# Tuning a nanobody against a pyridoxamine 5'-phosphate oxidase family protein

The target is a pyridoxamine 5'-phosphate oxidase family protein from the Terrabacteria group.

Target sequence: MSDAKPEPQLEEIREAECLEVLAGNRLGRIAVVVGGQPLIFPVNYALSGRIIVFRTAAGSKLFNAPEARVAFEIDGYDEQTGVGWSVMVQGIAHDATESYDDISWAAHAVLPRPMAPGPKPYQVAIEPTSITGRRFSGPGSD

Starting nanobody, numbered sequentially rather than by an antibody scheme: DVQLQASGGGSVQAGGSLRLSCVASQNNIFKYSAGWYRQVPGSQRERVALILSESNIYAGSVEGRFTISRDNAKNSIYLQMNNLKPEDSAVYYCRAVYDGDYWGQGTQVTVSS

The predicted pose of the binder on its target:
């Protein structure tokens, strides 16, 4: 009888690897609270160091505060290996539209482009307070 | 325990300058992000200047007059405040976000007409 019985594994992803995962992806979800109501929006983003940056038509007024606490999340699943993963960033959203300094804004977050651009794109920078991640390895890979 | 010690406040006439300093008790505290905030009694604390990675963000009311800087070798951040106005009077707090969210105790800035 074979003892080779792969078990599903749940691992924490260390912050350095979370940053690599964030850097390798372009679509995420920002969670905000507006008037007591939680909302989630998809955004195309870029990573500048540890800072998550993206453009939005909603702008900083989406948060109704100059320093809104938000969450940002990405996840994925590789059907070939059976590996799933997620990364969550808790942080503070800052309006960076009129910043004097350029936080690699040239490495632009690109929203999906179905139709028309919004009035004026706002730039948002998420200052992380916590970066956590998990990896799930299912049986049947290899 | 991480401690942030803010200093350099004082009284100055409008148009004058001050330089605030904030020293961390441990290395790397200012590595990722660091900032200065201010508070007037009866109001919420507001962001004045912020370093995010390699970029700076300023409140519109201080843009062009204030400069935030970081010296990692000295575990310090600074706020150079030029052309001060009475409305800049407040307690100024330094902040760092690294493996936690750390605040200094504040330093008073008073600008008289």
């Amino acid at each position: 009888m074979s003892d080779a019985k792969p078990e599903p594994q749940l691992e924490e992803i260390r912050e350095a690897e979370c940053l690599e995962v964030l850097a390798g992806n372009r679509l995420g979800r920002i969670a905000v609270v507006v008037g007591g109501q939680p909302l989630i929006f998809p955004v195309n983003y870029a990573l500048s160091g540890r800072i998550i940056v993206f453009r939005t038509a909603a702008g900083s007024k989406l948060f109704n505060a100059p320093e809104a606490r938000v969450a940002f999340e990405i996840d994925g699943y590789d059907e070939q290996t059976g590996v799933g993963w997620s990364v969550m960033v808790q942080g503070i959203a800052h309006d960076a539209t009129e910043s004097y300094d350029d936080i690699s804004w040239a490495a632009h977050a690109v929203l999906p482009r179905p139709m028309a651009p919004g009035p004026k794109p706002y730039q948002v920078a998420i200052e992380p307070t916590s970066i956590t991640g998990r990896r799930f390895s299912g049986p049947g890979s290899d | 325990d991480v401690q942030l010690q803010a200093s350099g406040g004082g009284s100055v006439q409008a148009g004058g300058s001050l330089r605030l300093s904030c020293v961390a008790s441990q290395n790397n505290i200012f590595k990722y992000s660091a900032g200065w905030y201010r508070q007037v009694p009866g109001s919420q604390r507001e962001r004045v200047a912020l370093i995010l990675s390699e970029s700076n963000i300023y409140a519109g009311s201080v843009e062009g007059r204030f400069t935030i800087s970081r010296d990692n070798a000295k575990n310090s951040i600074y706020l150079q405040m030029n052309n001060l106005k009475p409305e800049d009077s407040a307690v100024y707090y330094c902040r760092a976000v690294y493996d936690g969210d750390y605040w200094g105790q504040g330093t008073q800035v008073t600008v008289s007409s």

Every structure and verdict here comes from computed predictions, not laboratory measurements.

## 1. I57L

In the binder's CDR2 loop, I57 rests against target I103. Replacing it with leucine is predicted to be advantageous, and this mutant becomes the incumbent, the design on which further substitutions are made.

L57 lies against target A96 instead. The two side chains are equal in size and similarly hydrophobic, so the gain probably comes from shape: leucine branches one carbon farther from the backbone.

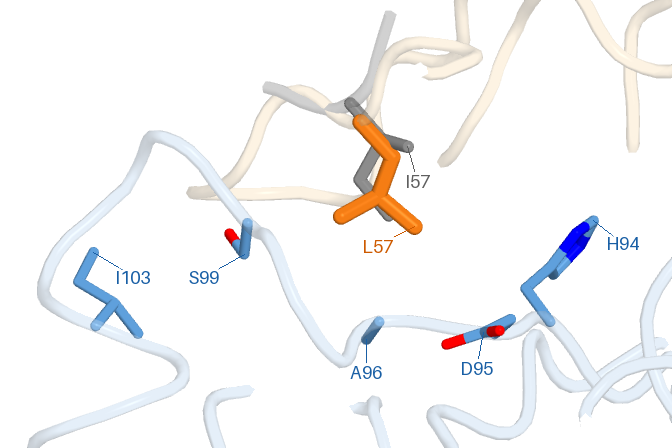
I57L near target A96 and I103, with the old side chain gray, the new one orange and target residues blue. In every panel, a dashed line is a polar contact in that particular model; the text counts only contacts that most of the models share.

## 2. S55G

Binder S55, also in CDR2, touches target D101, and glycine removes its side chain. The substitution is predicted to be severely damaging.

No reliable binding pose emerges, so there are no new contacts to inspect. Glycine may both sacrifice the contact and loosen the loop.

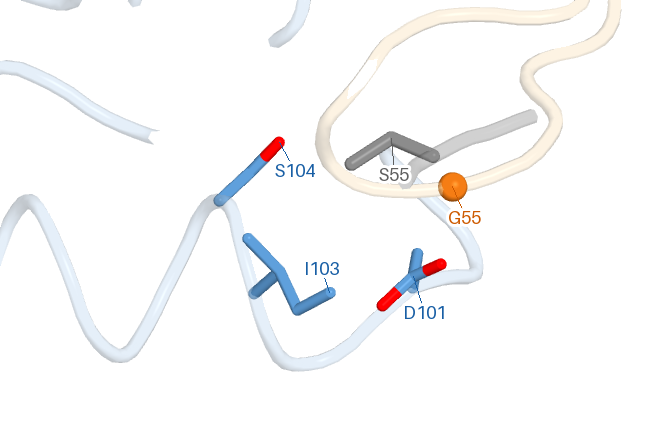
S55G overlaid on the incumbent's pose, near target D101, I103 and S104.

## 3. L52R

Binder L52 packs against target I51 and E127. Arginine brings a positive charge toward that glutamate, and is predicted to be highly damaging.

The mutant cannot be placed on the target with confidence. A nearby opposite charge does not guarantee a salt bridge, and arginine may be too long for the space leucine fills.

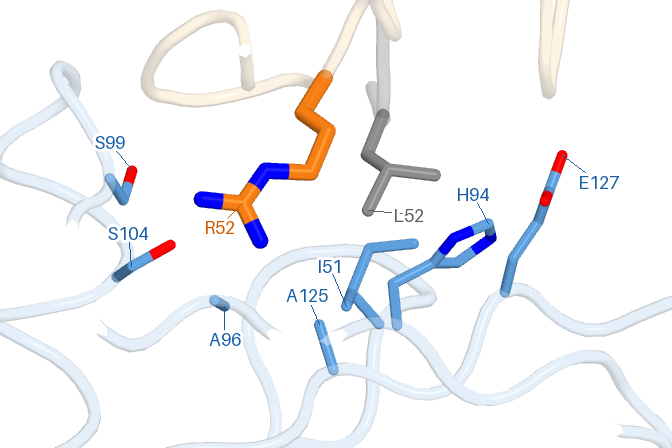
L52R overlaid on the incumbent's pose, near target I51, H94 and E127.

## 4. L57H

Histidine replaces binder L57, which contacts target A96. The predicted effect is strongly damaging, so leucine stays.

The pose is uncertain, but a polar ring is plausibly a poor partner for alanine's methyl group.

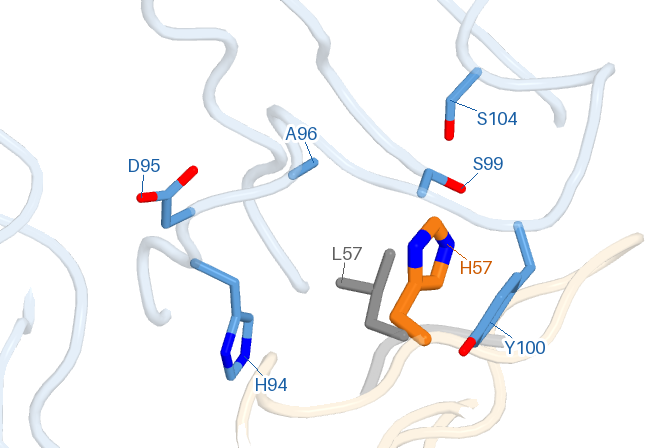
L57H overlaid on the incumbent's pose, near target H94, A96 and S99.

## 5. Y58H

Binder Y58 has no consistent contact with the target. Changing it to histidine is predicted to be very damaging.

No dependable complex results, and direct contacts do not explain the loss. The tyrosine may support the nanobody's own structure around CDR2.

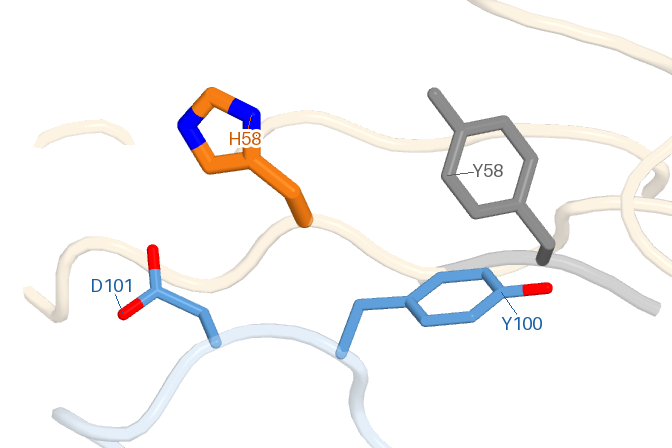
Y58H overlaid on the incumbent's pose, near target Y100 and D101.

## 6. E54N and R95Y

This mutant removes two binder charges. E54 in CDR2 has no lasting target partner, while R95 in CDR3 sits near the similarly positive target R69. Together, the substitutions are predicted to be severely damaging.

Without a trustworthy pose or separate mutants, neither can be blamed alone. Any relief from charge repulsion appears to be outweighed.

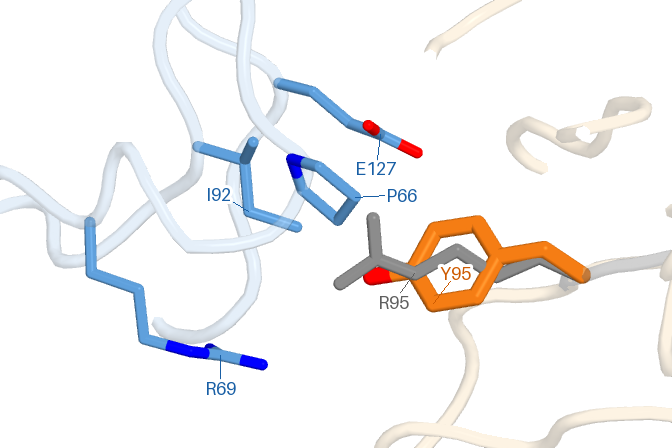
R95Y overlaid on the incumbent's pose, near target R69, I92 and E127.

## 7. S33K and S55G

Binder S33 in CDR1 hydrogen-bonds to target E127, and binder S55 touches target D101. Substituting lysine and glycine, respectively, is predicted to be highly damaging.

The binding geometry is unresolved. Lysine could crowd a site suited to serine, but S55G alone already causes a large loss, so this mutant says little about S33K.

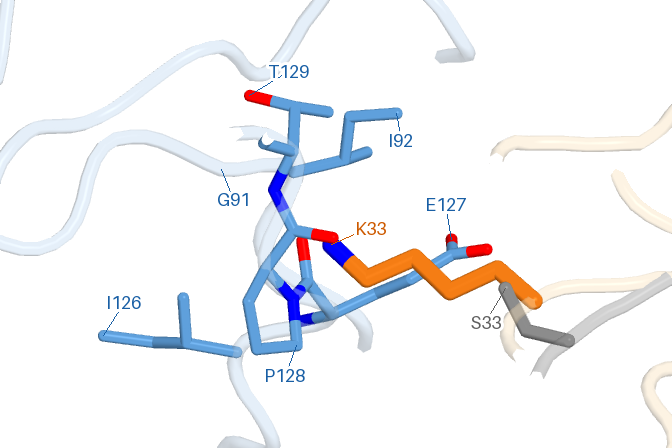
S33K overlaid on the incumbent's pose, near target I92, E127 and T129.

## 8. L57F and D101E

Both substitutions enlarge a binder side chain. L57 contacts target A96, and the binder's D101, in CDR3, forms a salt bridge with target R69. The pair is predicted to be damaging.

F57 reaches target A96 and S99, but E101 only grazes R69. Elsewhere, binder R47 gains a hydrogen bond to target H94, and binder R95 trades its proximity to R69 for a salt bridge with target E127. Losing the bridge at position 101 may outweigh these gains, though phenylalanine's bulk could also contribute.

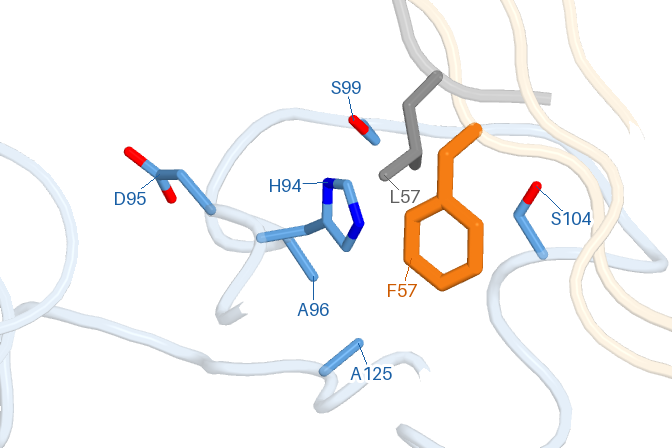
L57F beside target H94, A96 and S99.

## 9. R95H and D101Y

Two binder residues near target R69 change together: R95, which shares its charge, and D101, which forms a salt bridge with it. The prediction is strongly damaging.

No convincing pose is found. Tyrosine cannot replace aspartate's negative charge, which is a plausible cause, but the effect of histidine cannot be separated out.

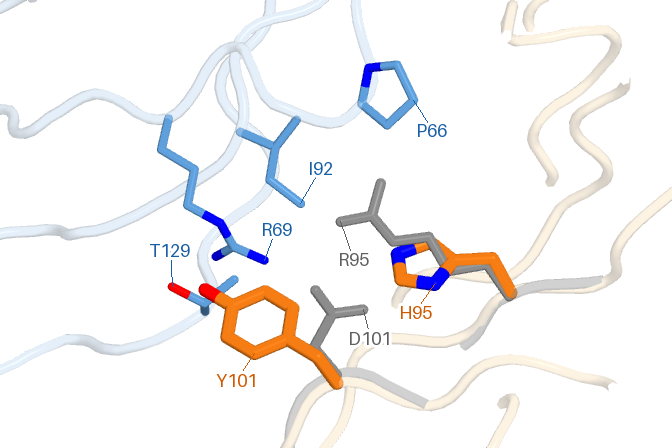
R95H and D101Y overlaid on the incumbent's pose, near target P66, R69 and I92.

## 10. Y32Q and N56H

Binder Y32 lies against target R50, while binder N56 only brushes target S99 and D101. This combination is predicted to be damaging.

Q32 keeps contact with R50 and adds a hydrogen bond, and H56 skims target D101. The contacts offer no clear explanation, although a new hydrogen bond need not repay the loss of a broad aromatic surface against arginine.

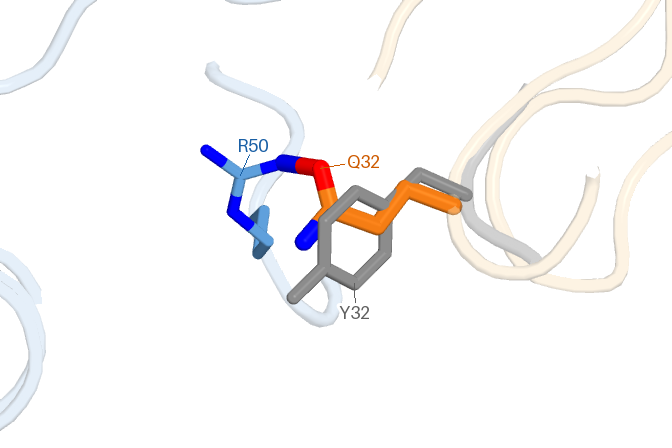
Y32Q beside target R50.

## 11. L50F

Binder L50 in CDR2 packs against target H94. Phenylalanine offers that histidine an aromatic neighbor, and is predicted to be severely damaging.

The modelled placement is too uncertain to read new contacts from. The larger, stiffer ring may simply not fit.

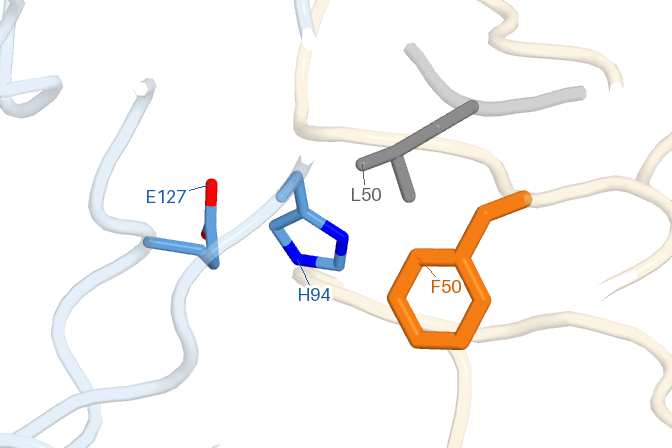
L50F beside target H94 and E127.

## 12. Y32F and L52I

Binder Y32, against target R50, loses its hydroxyl, while binder L52, against target I51 and E127, changes its branching. These conservative substitutions are predicted to be highly damaging.

The mutant has no well-defined pose. The hydroxyl, leucine's shape or both may matter.

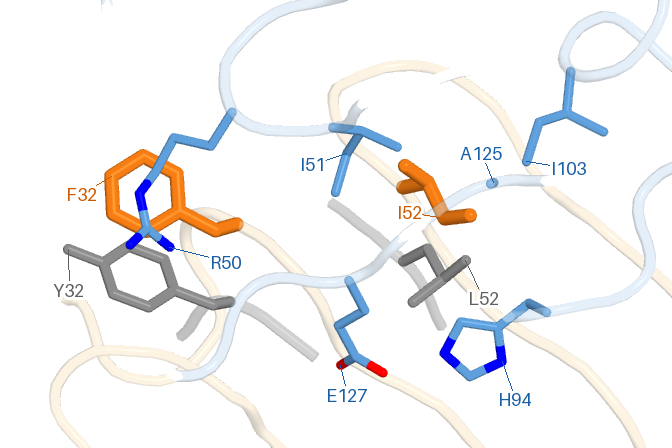
Y32F and L52I near target R50, I51 and E127.

## 13. L52Y and L57V

One binder leucine grows and another shrinks: L52 contacts target I51 and E127, and L57 contacts target A96. The result is predicted to be very damaging, leaving the I57L design as the incumbent.

With no credible pose, the cause is open. Tyrosine may crowd its site, or valine may fall short of A96.

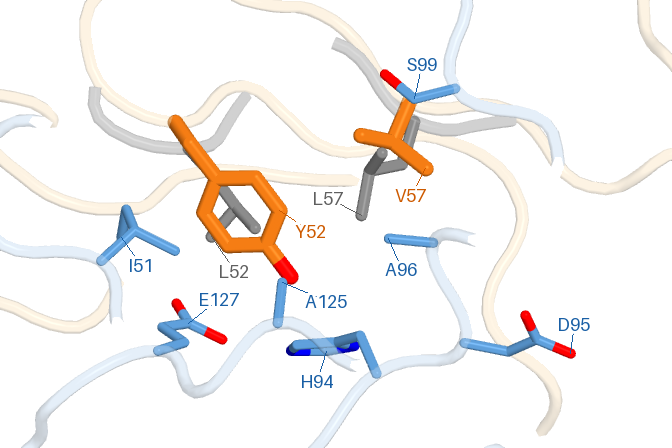
L52Y and L57V overlaid on the incumbent's pose, near target I51, A96 and E127.

## 14. D99N

Binder D99 in CDR3 makes no persistent target contact. Asparagine keeps roughly its shape while removing the charge. The substitution is predicted to be advantageous and joins I57L in the incumbent.

N99 forms a backbone-to-backbone hydrogen bond with target T129, while binder R47 and R95 gain packing against target H94 and I92, respectively. Because the new bond uses no side-chain atoms, the benefit may be indirect, with the neutral residue letting CDR3 settle differently.

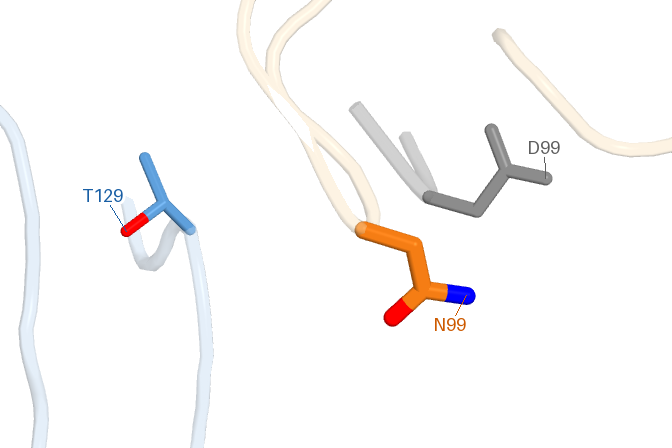
D99N beside target T129.

## 15. S53N and N56T

Both binder residues make only glancing contacts, S53 with target G49, R50 and I51, and N56 with target S99 and D101. The pair is predicted to be advantageous, and both substitutions are kept.

N53 packs against target S48 and hydrogen-bonds to it, while T56 just brushes target S99. Binder Y32 gains contact with target G49, and binder R95 forms a salt bridge with target E67. Binder N99 exchanges its bond to target T129 for one to R50, and binder L52 loses target I51. Asparagine's longer reach is an appealing explanation, but neither substitution is tested alone.

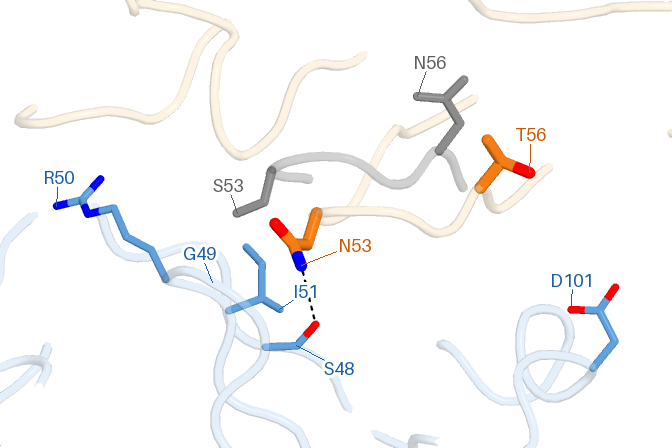
S53N and N56T near target S48, G49, R50 and D101.

## The resulting design

The best design overall carries S53N, N56T, L57 in place of I57, and D99N. It is predicted to be far better than the starting nanobody, with moderate confidence in its modelled interface.

Final sequence: DVQLQASGGGSVQAGGSLRLSCVASQNNIFKYSAGWYRQVPGSQRERVALILNESTLYAGSVEGRFTISRDNAKNSIYLQMNNLKPEDSAVYYCRAVYNGDYWGQGTQVTVSS

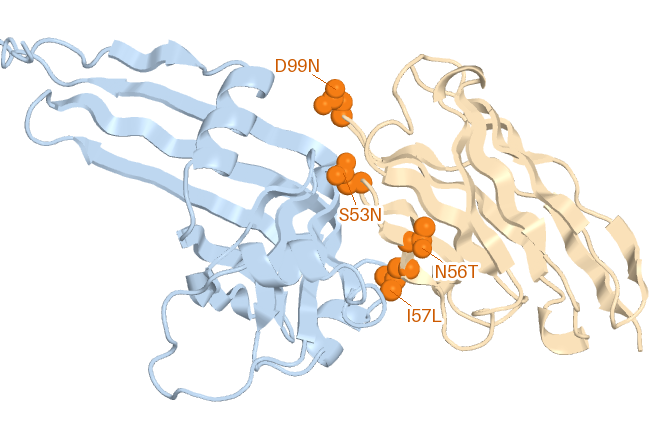
The whole final complex, with the target pale blue, the binder pale orange and side chains that differ from the start as orange spheres.

## What this target wants from a binder

The predictions favor leucines at binder positions 50, 52 and 57, against target H94, E127 and A96. Binder S33 and V97 also meet E127, and framework R47 hydrogen-bonds to H94, though no mutant isolates their roles.

Around this core, the favored design places Y32 and a neutral N99 against target R50, and N53, accompanied by T56, at target S48. In CDR3, the backbone of G100 pairs with target T129, while R95 and D101 form salt bridges with target E67 and R69. Every mutant that alters binder Y32, R95 or D101 fares worse, although each carries two substitutions.

The predictions argue most directly against phenylalanine at binder position 50, arginine at 52, glycine at 55 and histidine at 57 or 58. They favor keeping the aliphatic packing and complementary charges intact, and making modest polar changes where contact is loose.